# A nanobody on the N-terminal face of an Smr domain

The binder covered the N-terminal loop of an Smr domain-containing protein from Mycoplasmatota, together with the strands beside it and the edge of a helix. This surface mixed hydrophobic side chains, acidic groups and exposed backbone.

Target sequence: MGFLPKVLDLHGYDISKATAVVMNALYELKNSEYDHDYIDIITGNGTGALKLQVESILEKEQCNFDFLNDSRSIIRVYKD

Starting nanobody (VHH): QVQLQESGGGLVQAGGSLRLSCAASGSDDSINVMGWYRQAPGKEREFVAAIHRLGITYYADSVKGRFTISRDNAKNTVYLQMNSLKPEDTAVYYCAVRFWGYEYKDYWGQGTQVTVSS

The two are predicted to dock like this:
């Protein structure tokens, strides 16, 4: 058994739903049964509020992450 | 009712190429991620490659540079172009998909055999 990479596409999510989905994905990322060393989060190019909220969550949870594109709308969050 | 139809497996000599296809049907929902796992005799199933509907690609280190994943969203079909095949690539290749909105459920195909002879 294996899992496809977790890619959270948050286009159109409100802040509350995005927070819940991101927190659950971070929990799964730490799970020993998850096959991959990272998850990717796509916040989109909207007002920037979702991007700021996701970054805030990642900083508060002390995650290591990189931006995969110049607009910083695709975030890779590492297990370690 | 989700159905995954894999095709393109077979026997090929080392250094050769094969192209796998997997068409998904039976759902109106958008497919978020499509990908491939493989299982060789006596080994655990391992991740090969995946592609997100926005084009982000993922590859296992063992296949980078040799395999290329792509998808046709209009046909709900994922492709795996396998070049420079090695005997170590011999395995049953399984298609897997994840629908947007169903974050915790991957759907799996029946598998297609790829055999690479020396």
């Amino acid at each position: 058994m294996g899992f496809l990479p977790k890619v959270l596409d948050l286009h159109g999510y409100d802040i509350s739903k995005a927070t819940a989905v991101v927190m659950n994905a971070l929990y799964e990322l730490k799970n020993s049964e998850y096959d991959h060393d990272y998850i990717d989060i796509i916040t989109g190019n909207g007002t920037g509020a979702l991007k700021l909220q996701v970054e805030s969550i990642l900083e508060k949870e002390q995650c290591n992450f990189d931006f995969l594109n110049d607009s910083r709308s695709i975030i890779r969050v590492y297990k370690d | 009712q989700v159905q995954l139809q894999e095709s393109g497996g077979g026997l090929v000599q080392a250094g050769g190429s094969l192209r796998l296809s997997c068409a998904a049907s039976g759902s109106d929902d958008s497919i978020n991620v499509m990908g491939w796992y493989r299982q060789a005799p006596g080994k655990e199933r391992e991740f090969v490659a995946a592609i997100h509907r926005l084009g982000i690609t993922y590859y296992a280190d063992s296949v980078k540079g040799r395999f290329t994943i792509s998808r046709d969203n209009a046909k709900n079909t994922v492709y795996l172009q396998m070049n420079s095949l090695k005997p170590e690539d011999t395995a049953v290749y399984y298609c897997a998909v994840r629908f947007w909105g169903y974050e915790y459920k991957d759907y799996w195909g029946q598998g297609t055999q790829v055999t690479v002879s020396s």

All structures and outcomes here were computed, and none was measured in an experiment. Numbering runs sequentially along each chain, without an antibody scheme. Mutations always belong to the binder, and target residues are marked as such. Each candidate was made from the template, the best design up to that point, and compared with it.

## Aromatic side chains of CDR2 and CDR3

The first candidate, Tyr58Asn/Tyr104Phe, ranked worse than the starting design. In CDR2, Tyr58 had rested on target Pro5, Val7 and Tyr38 and hydrogen-bonded to target Asp40, while Tyr104 in CDR3 had bonded to target Asn24 and touched target Glu28. The candidate could not be placed reliably. Asparagine can donate a hydrogen bond but lacks tyrosine's reach and flat face, which may have mattered.

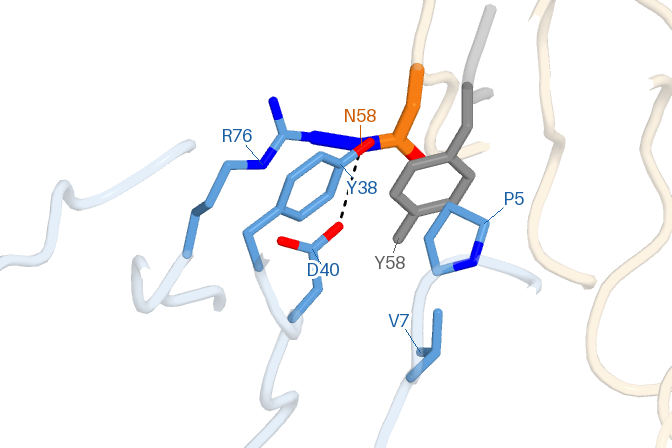
Tyr58Asn near target Pro5, Val7, Tyr38 and Asp40, with the old side chain gray, the new one orange and target residues blue. Each close-up shows one of several predicted models, with close polar atoms joined by dashes; the text counts only contacts that most of the models share.

With Asp29Val/Tyr102Gly/Tyr104Phe, predicted affinity rose sharply, and this became the template. Lacking a hydroxyl, Phe104 left the target's helix to lie against target Lys6, Val7 and Leu8, a plausible home for a nonpolar ring. Gly102 only grazed target Tyr13, and CDR1 position 29 made no lasting contact before or after. Trp100 gained contacts with target Leu8 and Tyr13, and Tyr37 bonded to the backbone of target Leu4 as Asp106 let go of it. No mutation could take sole credit, but the tolerance of Phe104 cast suspicion on Tyr58Asn in the previous candidate.

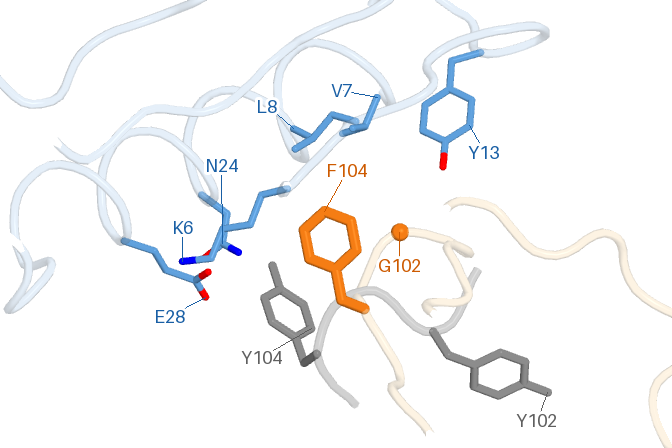
Tyr104Phe and Tyr102Gly with target Lys6, Val7, Leu8, Tyr13, Asn24 and Glu28.

His52Arg/Tyr58Asn/Trp100Phe underperformed badly in silico and gave no dependable binding mode. His52 had covered target Val7 and Ile42, and Tyr58 had held target Pro5 and Asp40. Trp100 had packed against target Leu8 and Val21, with hydrogen bonds to target Tyr13 and the backbone of target Asp9. Phenylalanine cannot make such bonds, though any of the mutations could have been responsible.

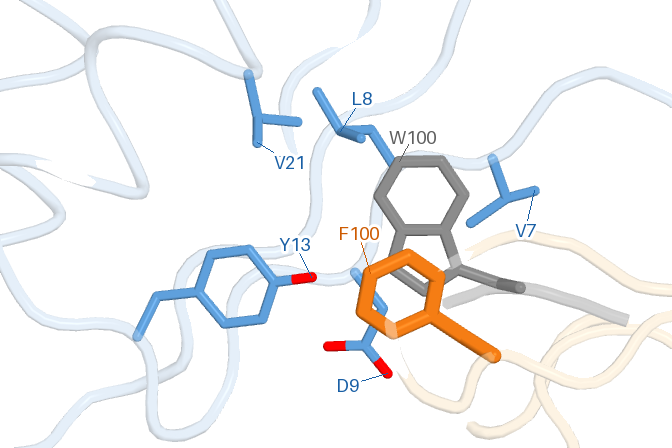
Trp100Phe beside target Leu8, Asp9, Tyr13 and Val21.

## The loops facing target Asp9 and Ile42

The modelled interface deteriorated severely with His52Ser/Leu54Arg. Both original CDR2 side chains had leaned on target Ile42, and the candidate's position was left uncertain. A small hydroxyl and a long cation were probably poor covers for that hydrophobic spot.

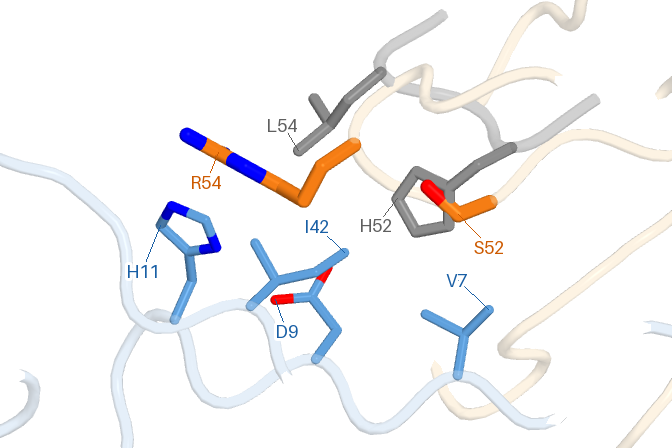
Leu54Arg and His52Ser near target Val7, Asp9, His11 and Ile42.

Asn32Ala/Arg53Ser ranked far worse, with no trustworthy placement. Asn32 in CDR1 had only brushed target Val7 and Asp9, whereas Arg53 in CDR2 had formed a salt bridge with target Asp9. Losing the charge pair was the likelier cause, although Asn32 might also have supported its loop.

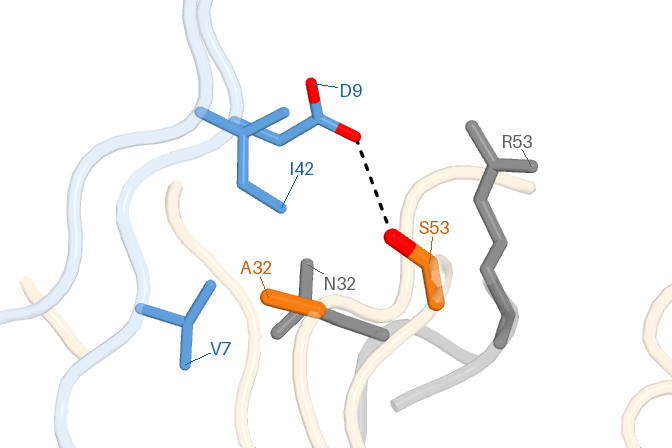
Asn32Ala and Arg53Ser beside target Val7, Asp9 and Ile42.

## Around target Leu4 and Pro5

Predicted affinity fell with Val33Met/Ala96Ile/Trp100Ile. Met33 in CDR1 added target Pro5 to valine's contacts, and Ile96 in CDR3 reached target Phe3 as well as Leu4. Ile100, however, kept none of tryptophan's contacts. The binder shifted, and Tyr37 lost its hold on target Leu4 while Asp106 regained one. The extra hydrophobic bulk apparently did not make up for the missing indole, and may itself have displaced the binder.

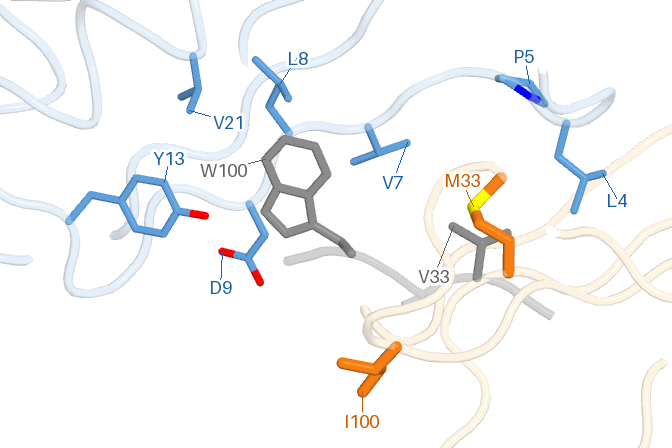
Val33Met and Trp100Ile with target Leu4, Pro5, Val7, Leu8, Asp9 and Tyr13.

Gly35Ser/Tyr58Trp was expected to hurt greatly, and no convincing complex emerged. Gly35, at the end of CDR1, had lain just within reach of target Leu4, where even serine might have crowded the fit. Tryptophan kept position 58 aromatic but removed the hydroxyl suited to target Asp40.

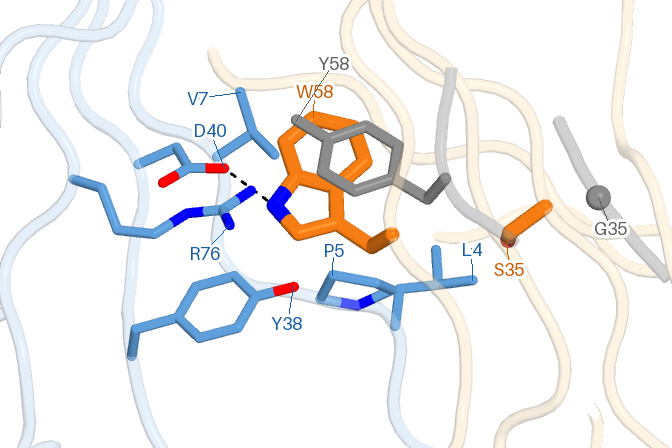
Tyr58Trp and Gly35Ser near target Leu4, Pro5, Val7 and Asp40.

Leu54Ile/Tyr58Arg/Trp100Leu also ranked far worse. Here the nanobody settled elsewhere: Ile54 met target Glu55, Phe67 and Arg72, Arg58 met target Gln62, Cys63 and Asn64, and Leu100 met target Asn69 and Asp70. Removing both aromatic side chains probably left too little to specify the original site.

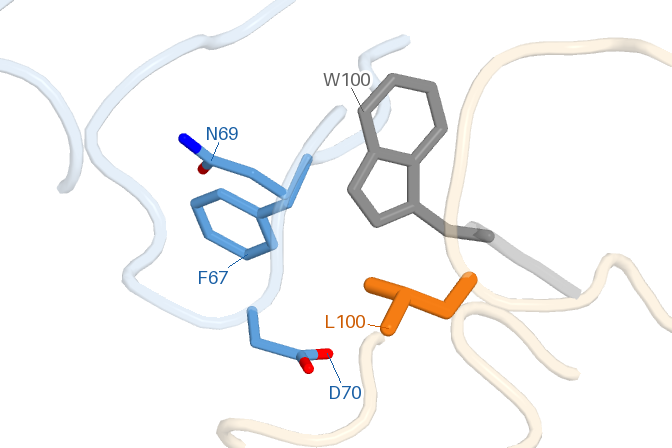
Trp100Leu near target Phe67, Asn69 and Asp70, with the old binder laid onto the new pose.

## CDR1 and its neighbouring loops

Ile31Arg/Phe99Val outperformed the template in silico, and both mutations were carried forward. Ile31 in CDR1 had made no persistent contact. Arg31 formed a salt bridge with target Asp9, bonded to the backbone of target Asp9 and His11, and lay against target Tyr13. Its long, positive side chain seemed well matched to a carboxylate flanked by backbone carbonyls. Framework Phe47 also spread over target Gly2 to Leu4, while Tyr37 and Ala96 gave up some contact there. Position 99 in CDR3 stayed off the target, so arginine was the likelier contributor, though it was not tested alone.

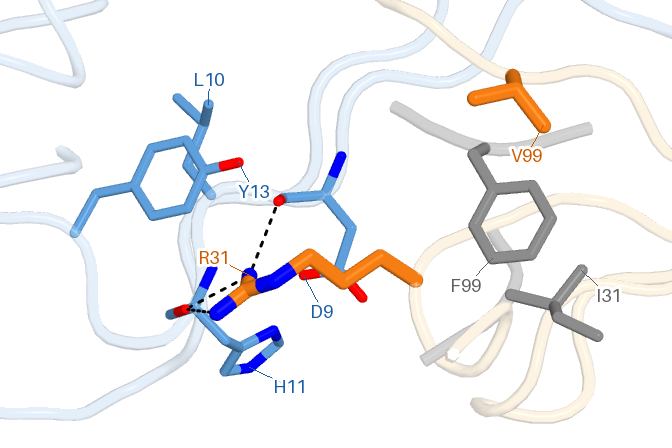
Ile31Arg and Phe99Val with target Asp9, Leu10, His11 and Tyr13, the old binder laid onto the new pose.

Val33Tyr/His52Arg/Leu54Ala sent predicted affinity down steeply and left the binding mode unresolved. Val33 had fitted against target Pro5 and Val7, Leu54 had touched target Ile42, and His52 had by now acquired a hydrogen bond to target Asp9. Tyrosine and arginine may have overfilled their sites while alanine left a gap.

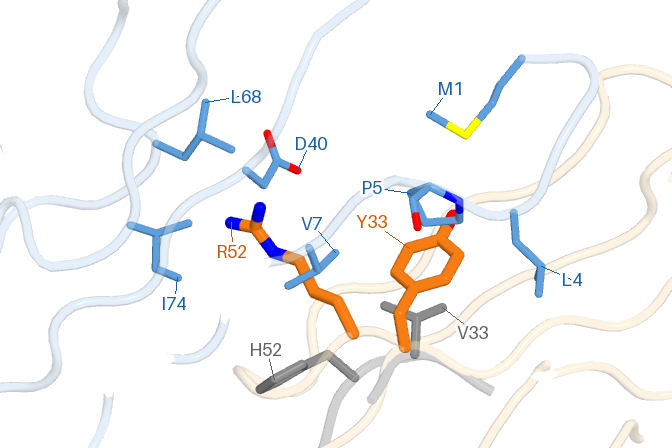
Val33Tyr and His52Arg near target Leu4, Pro5, Val7 and Asp40, with the variant laid onto the earlier design's pose.

A large decline in the modelled interface followed His52Gln/Phe104Asp, again without a reliable placement. Glutamine retained hydrogen-bonding groups but lacked the ring that had lain on target Val7 and Ile42. Phe104 had packed on target Lys6, Val7, Leu8 and Ile39, with its backbone bonded to target Glu28. Aspartate would have brought negative charge to a largely hydrophobic site beside another acid.

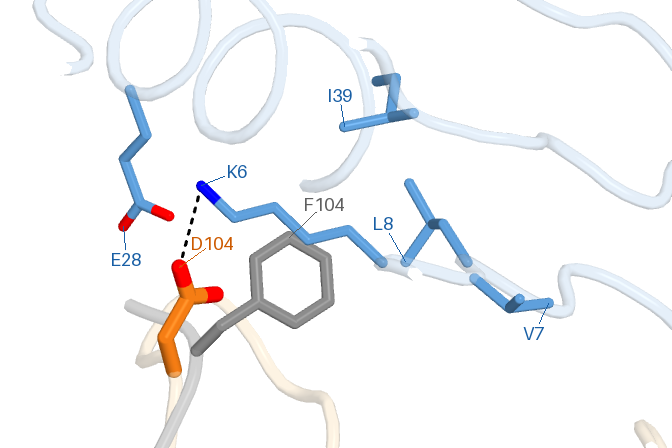
Phe104Asp among target Lys6, Val7, Leu8, Glu28 and Ile39.

Arg31Ser/Val97Lys/Glu103Asn fell far behind the template in silico and could not be positioned with confidence. Serine could not reproduce arginine's salt bridge to target Asp9, yet earlier templates had docked without it. In CDR3, Val97 had only skimmed target Leu4, and Glu103 target Glu28. Lys97 may have disturbed the base of that loop, but the contacts did not settle the cause.

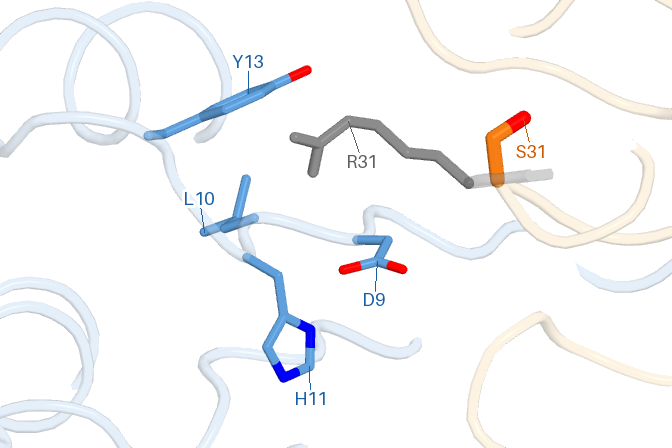
Arg31Ser near target Asp9, His11 and Tyr13, with the variant laid onto the earlier design's pose.

## The CDR3 flank

The modelled interface improved with Glu103Ser/Phe104Trp, which became the template. Trp104 stayed on target Lys6, Val7 and Leu8, without phenylalanine's contacts to target Ile39 and Glu28. Ser103 made no regular contact. A broader ring and the removal of an acid near target Glu28 were both plausible benefits, but the contacts alone did not explain the gain.

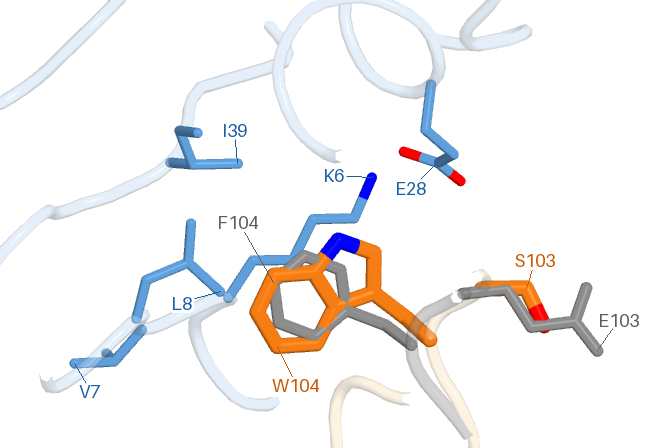
Phe104Trp and Glu103Ser with target Lys6, Val7, Leu8, Glu28 and Ile39.

His52Leu/Trp104Phe ranked far worse and yielded no credible complex. Phenylalanine had already served on target Lys6 to Leu8 in earlier templates, so suspicion fell mainly on Leu52. Leucine could offer a nonpolar surface to target Ile42, but could not replace histidine's hydrogen bond to target Asp9.

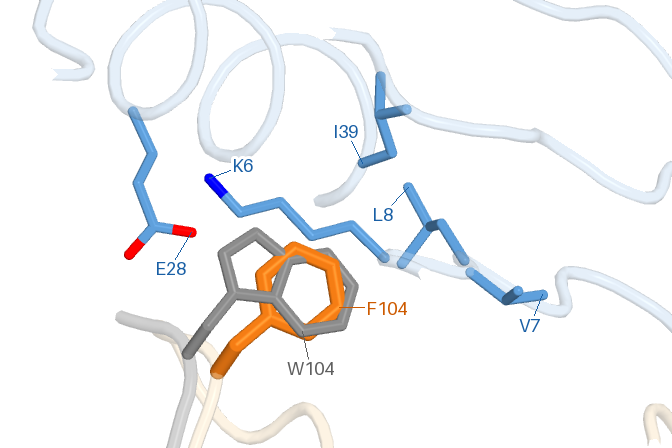
Trp104Phe beside target Lys6, Val7, Leu8, Glu28 and Ile39.

For Val33Met/Trp100Asn, predicted affinity dropped heavily and the placement was uncertain. In this template Trp100 lay between target Leu8 and the helix residues Asn24, Ala25 and Glu28, a space probably too wide for asparagine. Methionine had docked at position 33 before, although in a lower-ranked design, so it could not be cleared of crowding target Pro5 and Val7.

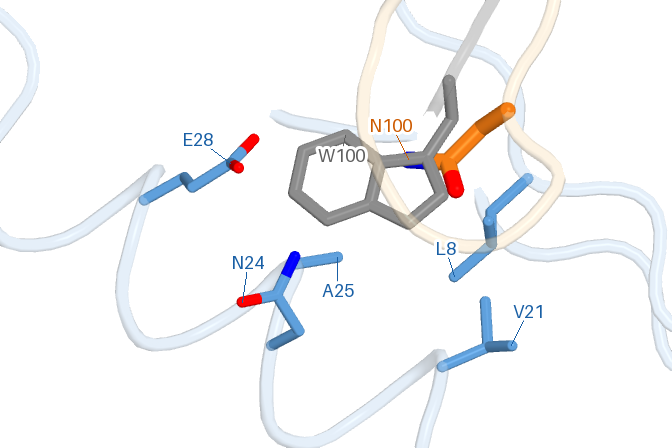
Trp100Asn near target Leu8, Val21, Asn24, Ala25 and Glu28.

## Where CDR1 and CDR2 meet

Arg31Thr/Ala50Lys/Arg53Leu was expected to do substantial harm, and no binding mode stood out. It removed both arginines paired with target Asp9. It also put a long, charged side chain where the small Ala50 of CDR2 had rested on target Pro5. Either change could have undermined the interface.

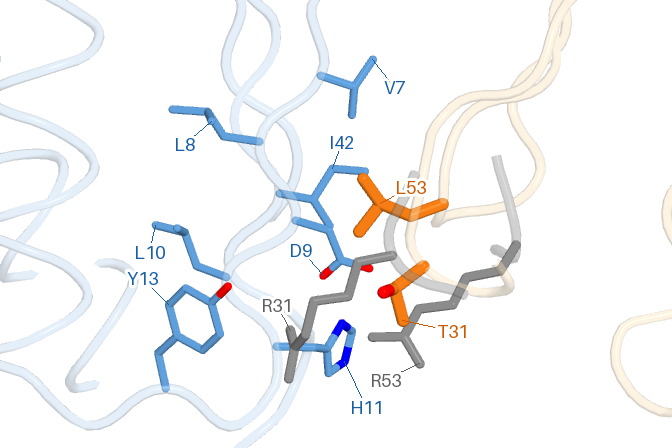
Arg31Thr and Arg53Leu near target Val7, Asp9, His11 and Tyr13, with the variant laid onto the earlier design's pose.

Val33Ile/Arg53Ile underperformed by a wide margin in silico. Ile33 added target Leu4 to valine's contacts, and Ile53 packed on target Val7, Asp9 and Ile42 in place of the salt bridge. Arg31 meanwhile lost target Tyr13 and its bond to the backbone of target Asp9. Added hydrophobic contact seemed a poor exchange for that polar network.

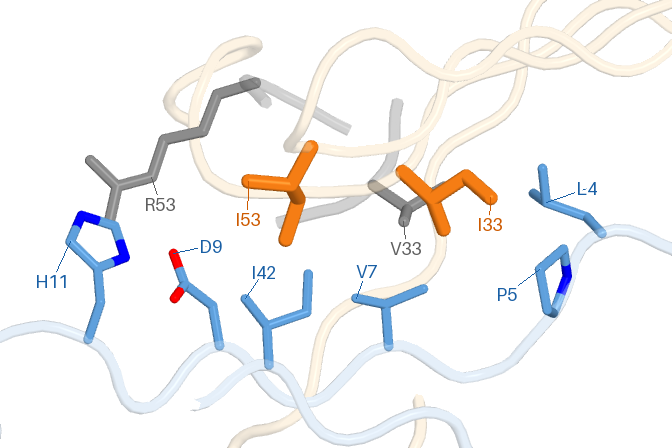
Val33Ile and Arg53Ile with target Leu4, Pro5, Val7, Asp9 and Ile42.

## The interface as a whole

The best design carried Asp29Val/Ile31Arg/Phe99Val/Tyr102Gly/Glu103Ser/Tyr104Trp. It ranked far better than the start, although its predicted interface was only moderately confident.

Final sequence: QVQLQESGGGLVQAGGSLRLSCAASGSDVSRNVMGWYRQAPGKEREFVAAIHRLGITYYADSVKGRFTISRDNAKNTVYLQMNSLKPEDTAVYYCAVRVWGGSWKDYWGQGTQVTVSS

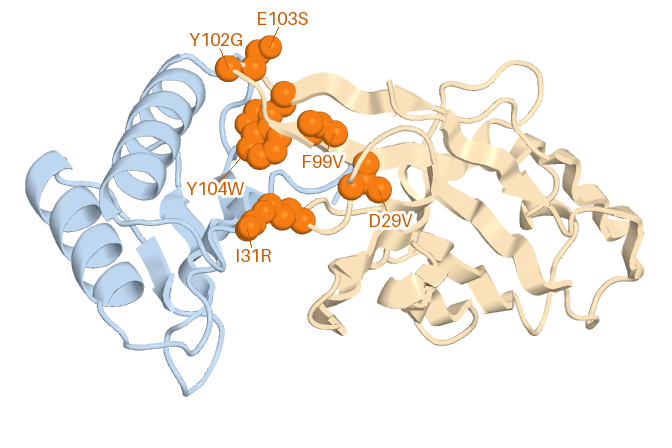
The final complex, with the target pale blue, the binder pale orange and side chains that differ from the start as orange spheres.

Because mutations always came in groups, the preferences at single positions remained inferences. The predictions favored positive and hydrogen-bonding partners around target Asp9, supplied by Arg31, Arg53 and His52. They also favored large rings in CDR3: tryptophan at 100, between target Leu8 and the helix, and tryptophan or phenylalanine at 104, along target Lys6 to Leu8.

Tyr58 suited the combination of target Pro5 and Asp40, and Ile56 covered target Ile42 and Ile74. Compact Val33 and Ala50 fitted against target Pro5, while Tyr37, Phe47 and Arg98 held the target's N-terminal loop.

The predictions argued against replacing His52 or Tyr58, shrinking Trp100, removing the charge at 53, placing an acid at 104, or adding bulk at 33, 35 and 50. On this surface they favored flat rings over the nonpolar patches, with charged and polar groups matched to the target's acids and backbone.